# Mutating a nanobody against a TlpA family disulfide reductase

The target is a TlpA family protein disulfide reductase from Verrucomicrobiaceae, possibly just one domain of it: MKKALFVCALLALPGLGLAKDKKEETAVPSASVDQVRWGTPANEAAFDKDQLKGKVVVVEQWGVHCAPCIASLPNLAKMAKTYEKSGLVIVGLESQNGSKEEITKLINDARVKYPIQSGGSVPVSSSGIPHALVFGADGKLTWHGNPHDEDFEKEVKKALREAKAGAKTESKL

The starting binder is a nanobody, numbered sequentially along its chain: QVQLVETGGGLVQPGGSLRLSCTASGFSFDDAWMTWYRQAPGKQRELVAVISSDGKITNYTDSVRGRFTISRDNTKNMVYLQMNSLKPEDTAVYYCNVWWRKSWGQGTQVTVSS

Predicted complex (target, then binder):
Amino acid sequence: MKKALFVCALLALPGLGLAKDKKEETAVPSASVDQVRWGTPANEAAFDKDQLKGKVVVVEQWGVHCAPCIASLPNLAKMAKTYEKSGLVIVGLESQNGSKEEITKLINDARVKYPIQSGGSVPVSSSGIPHALVFGADGKLTWHGNPHDEDFEKEVKKALREAKAGAKTESKL
Amino acid sequence: QVQLVETGGGLVQPGGSLRLSCTASGFSFDDAWMTWYRQAPGKQRELVAVISSDGKITNYTDSVRGRFTISRDNTKNMVYLQMNSLKPEDTAVYYCNVWWRKSWGQGTQVTVSS
């Protein structure tokens, strides 16, 4: 079962109907990019929280001692580059107290150019890291989960398409 | 077409060693981070180790740290997993992969048994 859908963690609550239907996609928590508590810069990439308006924002919690987090870095670097002109911003929050030297070695080797921060927190809990949150251009959370999940990139692309559609509507006003 | 072929599995006693090999073709191996995963019967596939494209960064899941060593030879397009001090819990099918690929090969069976 390589589909990285981890929602089976809902098994523990009898009244939630584990067996009622297949997983429904209506359960994304209500959250906003404004609720992210930003950390301190850990690389030289520019970051200005006020310039996130109108962007699709991915916030990714990771750590320097987390093998799956490290394994995801090349894909995140590629996504950030590929979708930059489409309005994607990725910000990494390093959450294992990595030194600047440890962080720098990893992100340089993975060719990460997007902002990396030490610390910070997100408004949605997870069972562990790596954990990614996708915020649409309106600032609302549209997806969260493990960035190894096959749905991660699909949900980023969906948010980018919706941002493009919303921009056309606003420009007509 | 990407091909990743795992070899080197087998039956070994607890405390023994095995070296797995992964032969890669069909992509720019020198630019690719590589991984080893394993899947035990009835369990989800889990990451075991990761290695950067030049081999200078390695990391491991906690259960194998200090016992397993990932390495690569970019002249041969090969990735290796040296497994020492093997335990019954290491019994699984082992797979290598490249960071962007979502599909899996046949893997190689490792069985650690008295």

Every structure here is computed, and each mutation's effect is inferred from how a prediction rates the interface, not from measurement.

Design 1. What does N59→D in the binder's CDR2 do to the starting design, our initial reference? Result: Predicted affinity falls. Asparagine lies against the target's A67 and I70. Aspartate keeps both contacts and adds a hydrogen bond to the backbone of A67. The cost of placing a charge beside these nonpolar side chains may outweigh the new bond.

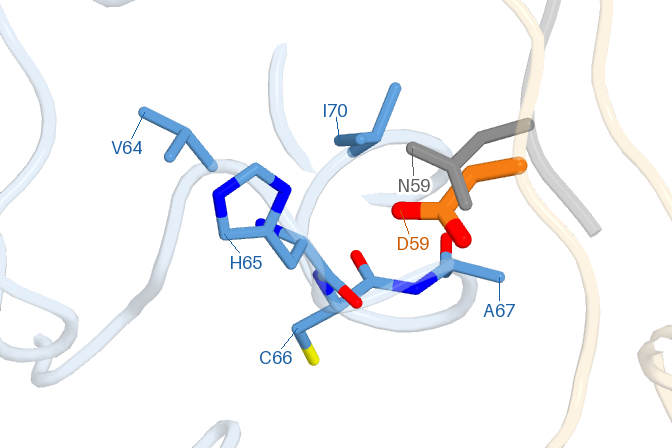
N59→D near target V64, H65, C66, A67 and I70, with the old side chain gray, the new one orange and target residues blue. Here and below, any dashes link polar atoms that lie close in one sampled model; the text counts only contacts that most of the models share.

Design 2. How does K102→Y in CDR3 fare? Result: It is inferior by the score. The lysine has no stable contact with the target, whereas tyrosine hydrogen-bonds to the target's N75 and rests against H148. The added contacts do not explain the decline.

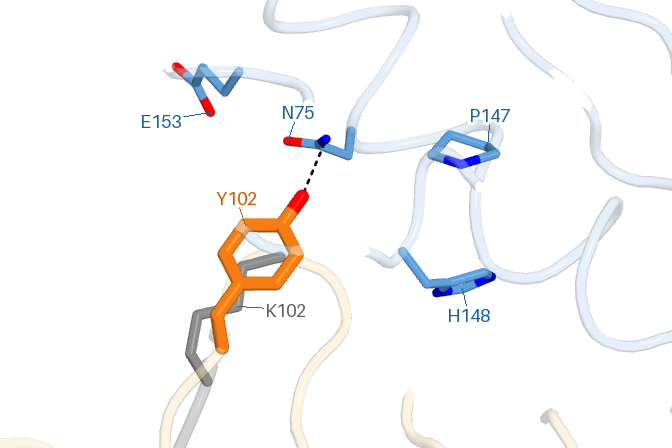
K102→Y with target N75, P147, H148 and E153.

Design 3. What happens with S52→H in CDR2 and W99→D in CDR3 together? Result: Computed binding drops sharply, and the model cannot place the nanobody with confidence. In the reference, binder S52 only grazes the target's D109, while W99 lies across P74, N75 and K78. Swapping that broad ring for a small acid could be costly, as could crowding position 52, but the pair does not separate these effects.

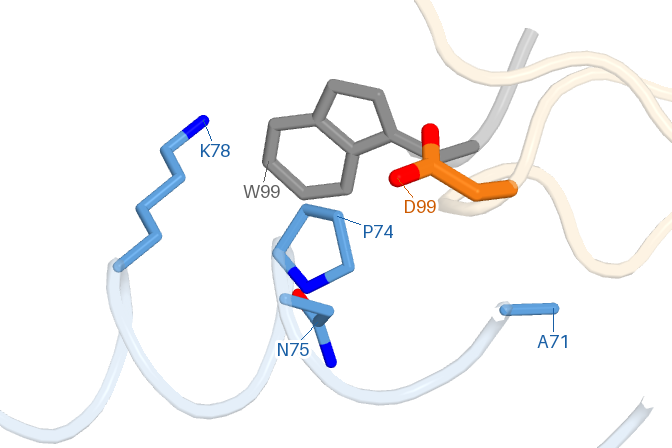
W99→D with target A71, P74, N75 and K78.

Design 4. And W99→L with K102→R, both in CDR3? Result: The pair comes out far behind in the prediction. Leucine offers less surface than the tryptophan that covers the target's P74, N75 and K78, and arginine keeps a positive charge where lysine has no steady partner. With no reliable pose, neither mutation can be singled out.

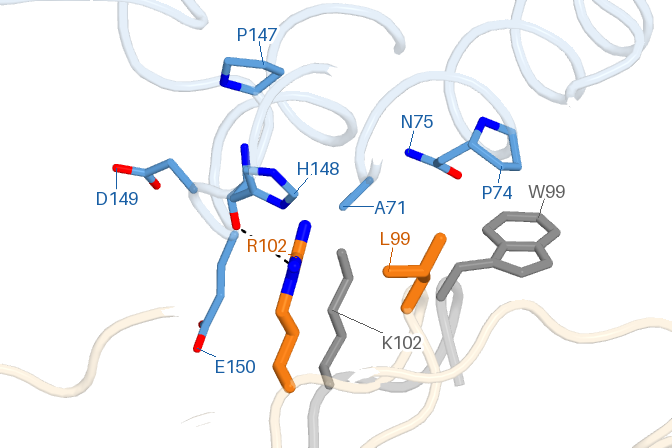
W99→L and K102→R with target A71, P74, N75, P147, H148, D149 and E150.

Design 5. What about K102→L alone? Result: Predicted affinity falls steeply, and the docking becomes uncertain. Since the lysine holds nothing on the target consistently, lost contacts cannot account for this. Leucine may change how CDR3 sits, though that is only a guess.

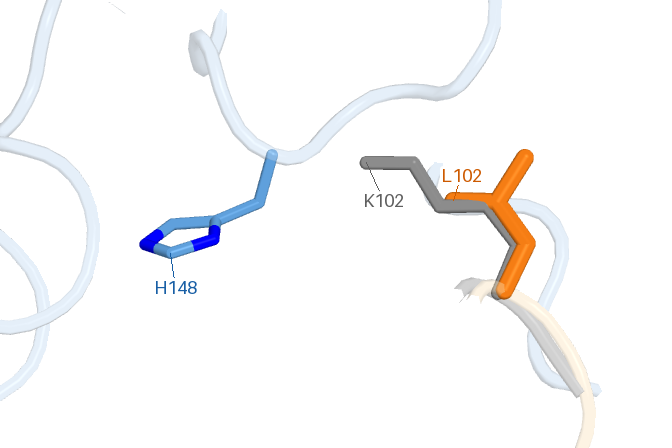
K102→L near target H148, with the variant overlaid on the reference's pose.

Design 6. Does N59→G in CDR2 change anything? Result: Computed binding stays about level, and the reference is kept. Glycine gives up asparagine's packing on the target's A67 and I70, leaving only a faint touch on A67. That packing seems to contribute little: removing the side chain is tolerated better than charging it.

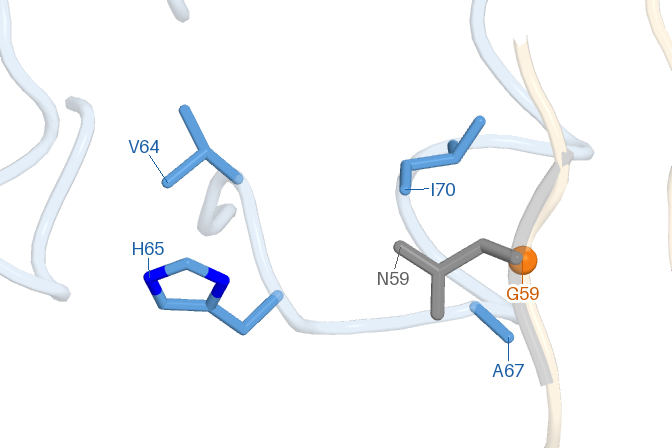
N59→G with target V64, H65, A67 and I70.

Design 7. How do W33→K in CDR1 and W99→I in CDR3 do together? Result: They are far inferior by the score, with no dependable model of the complex. Binder W33 normally covers the target's I70, P74, D109 and A110, and W99 also meets P74. Removing both rings plausibly strips this largely nonpolar patch of its cover, though each mutation's share is unknown.

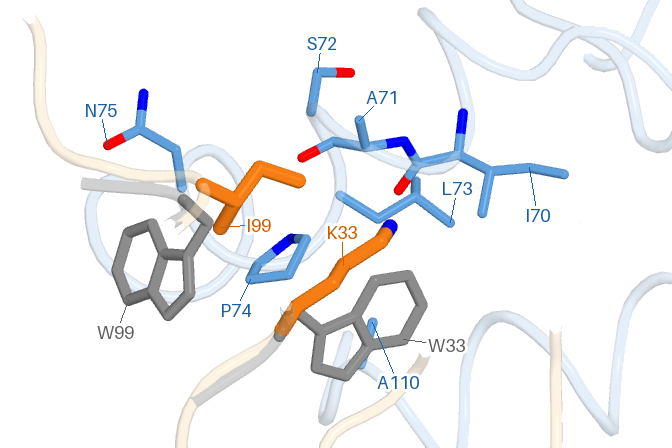
W33→K and W99→I overlaid on the reference's pose, near target I70, A71, S72, L73, P74, N75 and A110.

Design 8. What does W99→Y do? Result: Predicted affinity is essentially unchanged, so tryptophan stays. The smaller ring still sits on the target's P74 and N75 but no longer reaches K78, which suggests that this contact is dispensable.

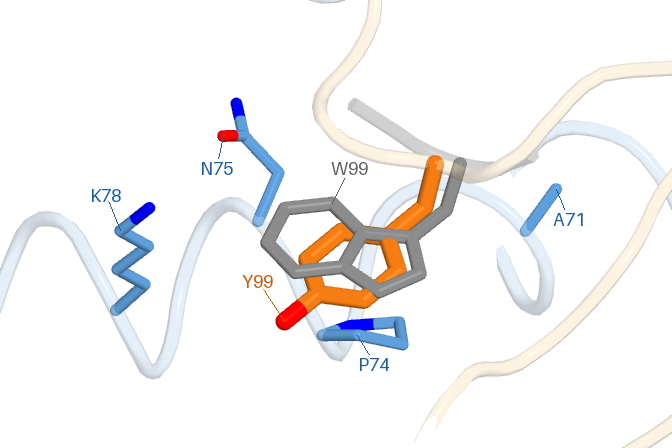
W99→Y with target A71, P74, N75 and K78.

Design 9. And W99→P? Result: Computed binding goes up, and this becomes the reference. Of tryptophan's three partners on the target, P74, N75 and K78, proline keeps only P74. The smaller footprint does not itself explain a gain. Proline restricts the backbone, so it may hold CDR3 in a favorable shape while still offering a nonpolar ring to P74.

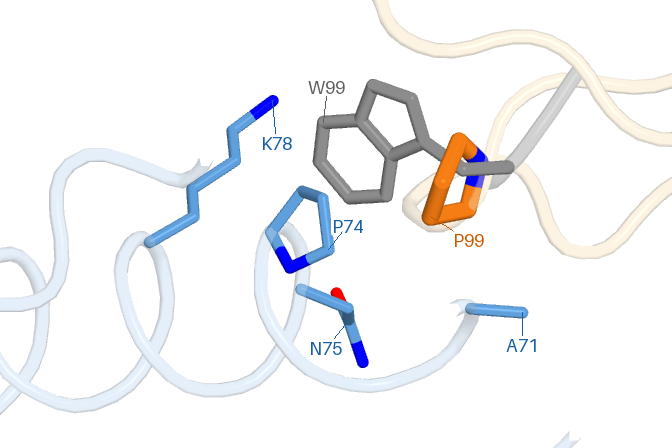
W99→P with target A71, P74, N75 and K78.

Design 10. What happens with P99→L at the same position? Result: The design lands far behind in the prediction, without a trustworthy pose. Leucine is nonpolar too, but it does not substitute for proline's ring against the target's P74. Since tryptophan and tyrosine are also tolerated, shape probably matters more here than hydrophobicity alone.

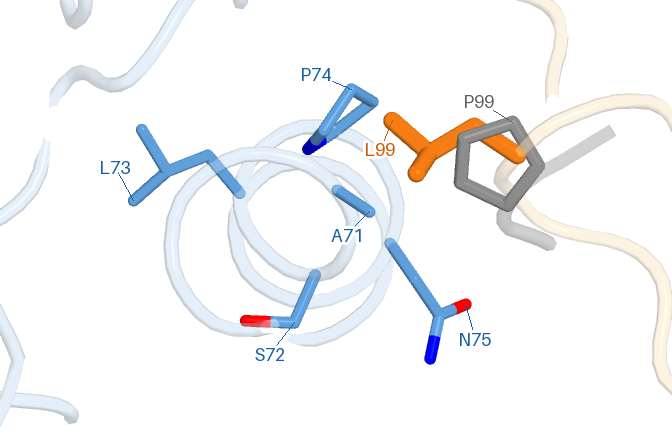
P99→L overlaid on the reference's pose, near target A71, S72, L73, P74 and N75.

Design 11. How does S52→A in CDR2 fare? Result: Predicted affinity falls. Serine just brushes the target's D109, and alanine has no lasting contact at all. The hydroxyl may suit the surroundings of that acid or support the CDR2 turn, but so faint a contact leaves the cause unclear.

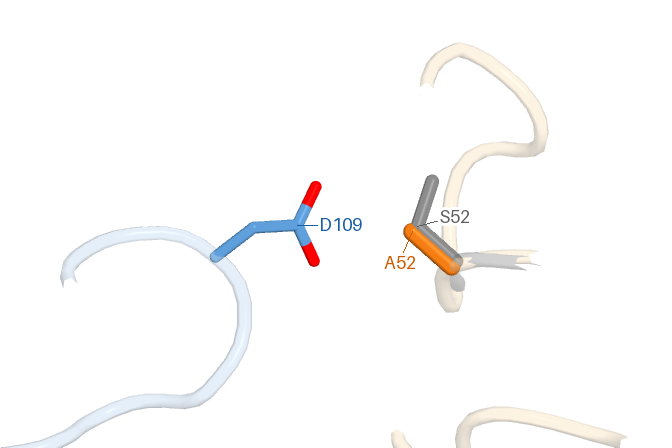
S52→A with target D109.

Design 12. What about W33→Y in CDR1 with N59→Y in CDR2? Result: Computed binding goes far down, and no convincing pose emerges. In this reference, binder W33 packs against the target's I70, P74, D109 and A110, and hydrogen-bonds to D109, including its backbone. Tyrosine may not reproduce that fit, or the ring at 59 may crowd the target's A67 and I70. Either mutation could be responsible.

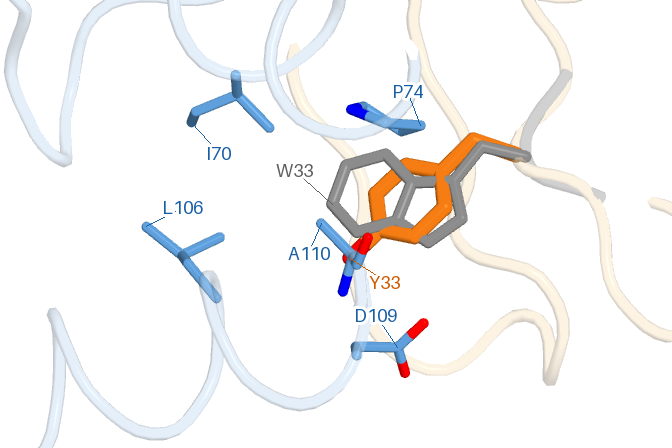
W33→Y overlaid on the reference's pose, near target I70, P74, L106, D109 and A110.

Design 13. What does K56→S in CDR2 do? Result: It is superior by the score and joins P99 in the reference. The lysine has no regular partner on the target, while serine hydrogen-bonds to the target's K105. A short, neutral hydroxyl can accept a bond from that lysine, and the mutation also removes a positive charge from its neighborhood. Both may help.

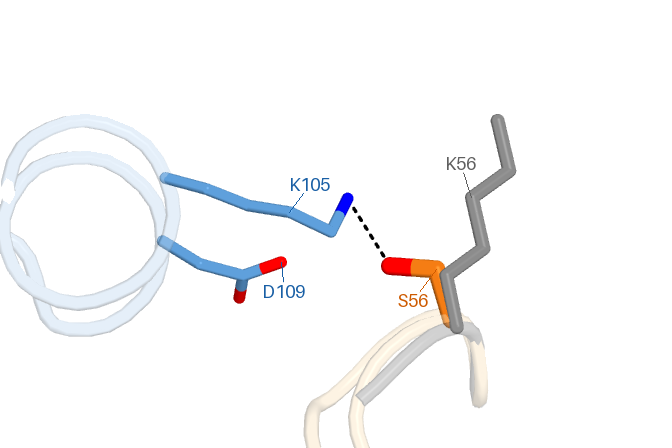
K56→S with target K105 and D109.

Design 14. How does I57→V, next door in CDR2, compare? Result: It comes out behind in the prediction. Valine touches the same target residues as isoleucine, K105, L106 and D109, but with one carbon fewer it probably fills the space less well. Across the interface, binder W100 also loses its contact with the target's K78, so the effect may not be purely local.

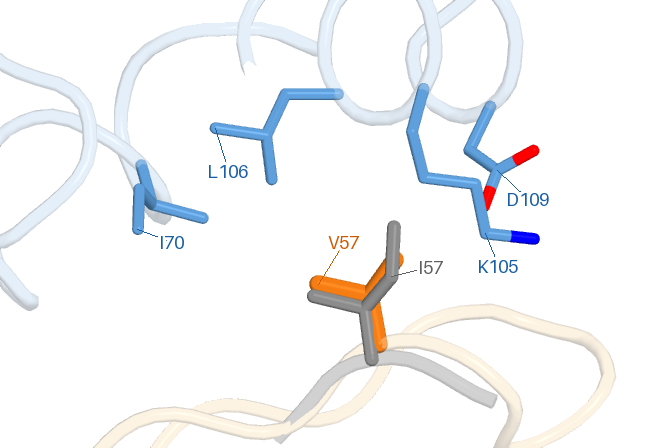
I57→V with target I70, K105, L106 and D109.

Design 15. What happens with W100→N and K102→Y together in CDR3? Result: Predicted affinity rises, and both mutations enter the reference. Binder W100 lies on the target's N75 and K78. Asparagine keeps N75 and adds a hydrogen bond to the backbone of the target's P147. Binder K102 only skims the target's N75 and E153, while tyrosine lies along H148, D149 and E150 and bonds to the backbone of H148. Elsewhere, binder V50 gains the target's A67, but three binder residues lose polar links: D31 its salt bridge to R111, W33 its bond to the D109 backbone, and Y37 its bond to H148. K102→Y alone scored lower in design 2, so its value appears to depend on context. The smaller residue at 100 may give it room, but the reference has also changed since then, and neither mutation earns sole credit.

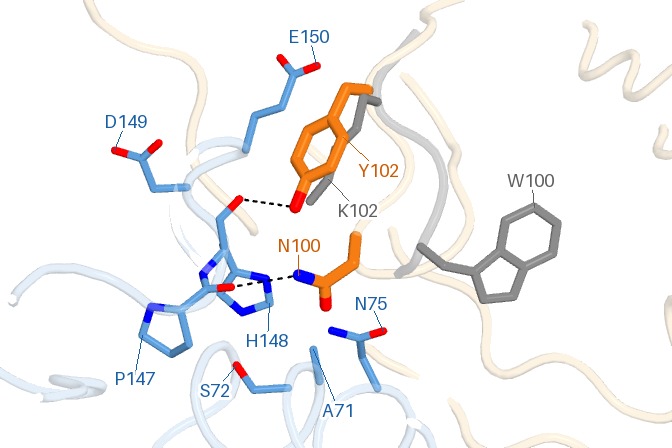
W100→N and K102→Y with target A71, S72, N75, P147, H148, D149 and E150, the old binder overlaid on the new pose.

Design 16. How do I57→L in CDR2 and Y102→S in CDR3 fare together? Result: Computed binding drops a long way. Leucine keeps the target's L106 and D109 but misses K105. Serine loses tyrosine's packing and backbone bond along the target's H148 to E150, and hardly reaches E150. Binder V50 also leaves the target's A67, and binder S56 loses a hydrogen bond it has by now formed with D109. Binder D54 moves away from the like-charged D109, evidently too little compensation. Both sides of the interface loosen, so the blame cannot be divided.

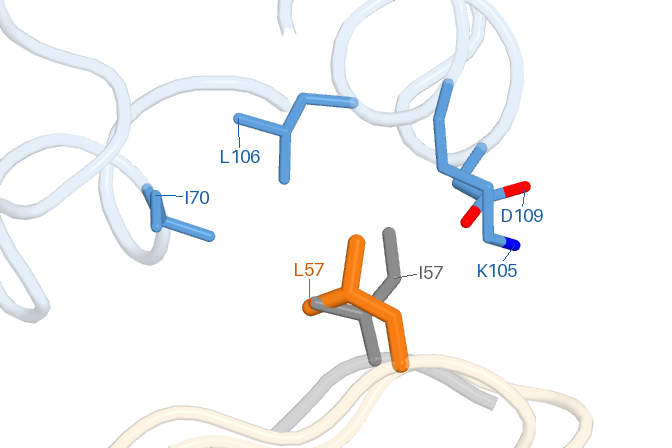
I57→L with target I70, K105, L106 and D109.

Design 17. What does N100→R in CDR3 do? Result: The design is inferior by the score. Arginine hydrogen-bonds to the target's N75 and forms a salt bridge with E153, but it also presses against the positively charged K78. Asparagine's bond to the target's P147 backbone disappears, and binder Y102 loses both its bond and its packing with H148. The long, charged side chain seems to disrupt more than it adds.

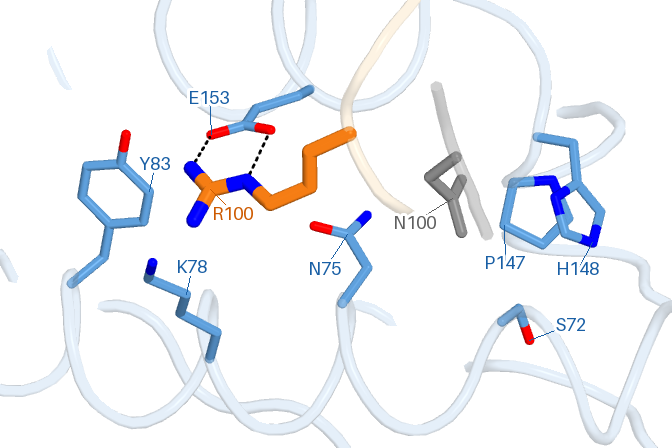
N100→R with target S72, N75, K78, Y83, P147, H148 and E153.

Design 18. And S56→Q in CDR2? Result: Predicted affinity holds about steady, and serine stays. Serine hydrogen-bonds to the target's K105 and D109, while glutamine only brushes them. As losing those bonds costs so little, the gain in design 13 may owe more to removing the lysine than to adding a hydroxyl.

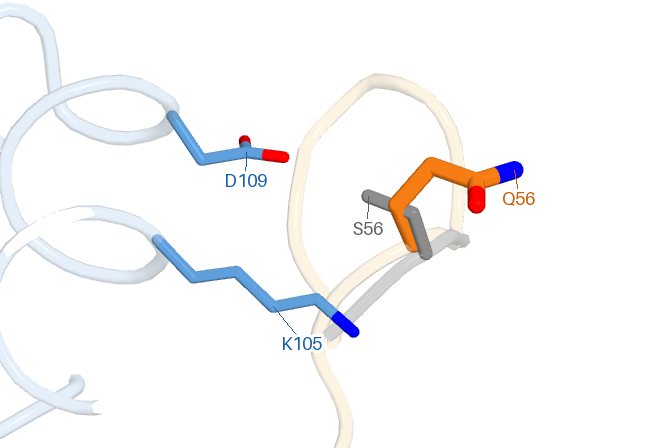
S56→Q with target K105 and D109.

The best design overall is design 15, which carries K56→S, W99→P, W100→N and K102→Y. It comes out far ahead of the start in the prediction, with a confidently modelled interface.

Its sequence is: QVQLVETGGGLVQPGGSLRLSCTASGFSFDDAWMTWYRQAPGKQRELVAVISSDGSITNYTDSVRGRFTISRDNTKNMVYLQMNSLKPEDTAVYYCNVPNRYSWGQGTQVTVSS

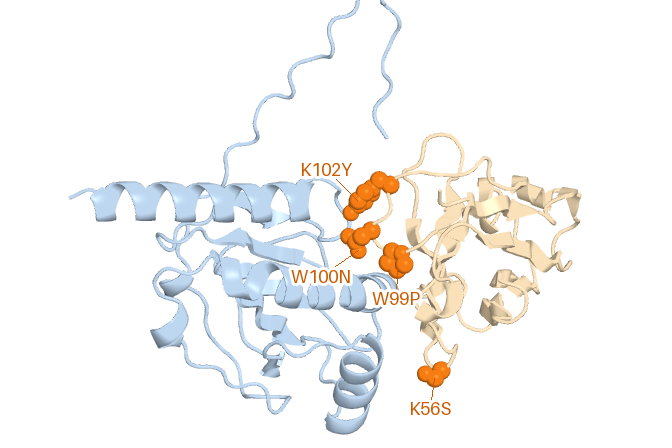
The final complex, with the target pale blue, the binder pale orange and side chains that differ from the start as orange spheres.

What does this target want from a binder? The predictions favor nonpolar cover for its helical surface. Binder W33 spans the target's I70, P74, D109 and A110, while framework L47 and CDR2's V50 cover A67, P68 and A71 between them. Binder I57 fits against the target's K105, L106 and D109, where valine does less well. W33 was only replaced alongside other mutations, and L47 and V50 were never varied, so the case for those three rests mainly on contacts.

In CDR3, the predictions favor proline at 99, followed by a small polar N100 paired with an aromatic Y102. That pair hydrogen-bonds to the backbone of the target's loop at P147 and H148. In CDR2, they favor serine at 52 and a neutral polar residue at 56, near the target's K105, while position 59 can be asparagine or glycine.

The substitutions to avoid, by these predictions, are aspartate at 59, alanine at 52, leucine at 99 or 102, and arginine at 100. An extra hydrogen bond or salt bridge does not reliably raise computed binding here, particularly when it brings a charge beside a nonpolar patch or a like charge.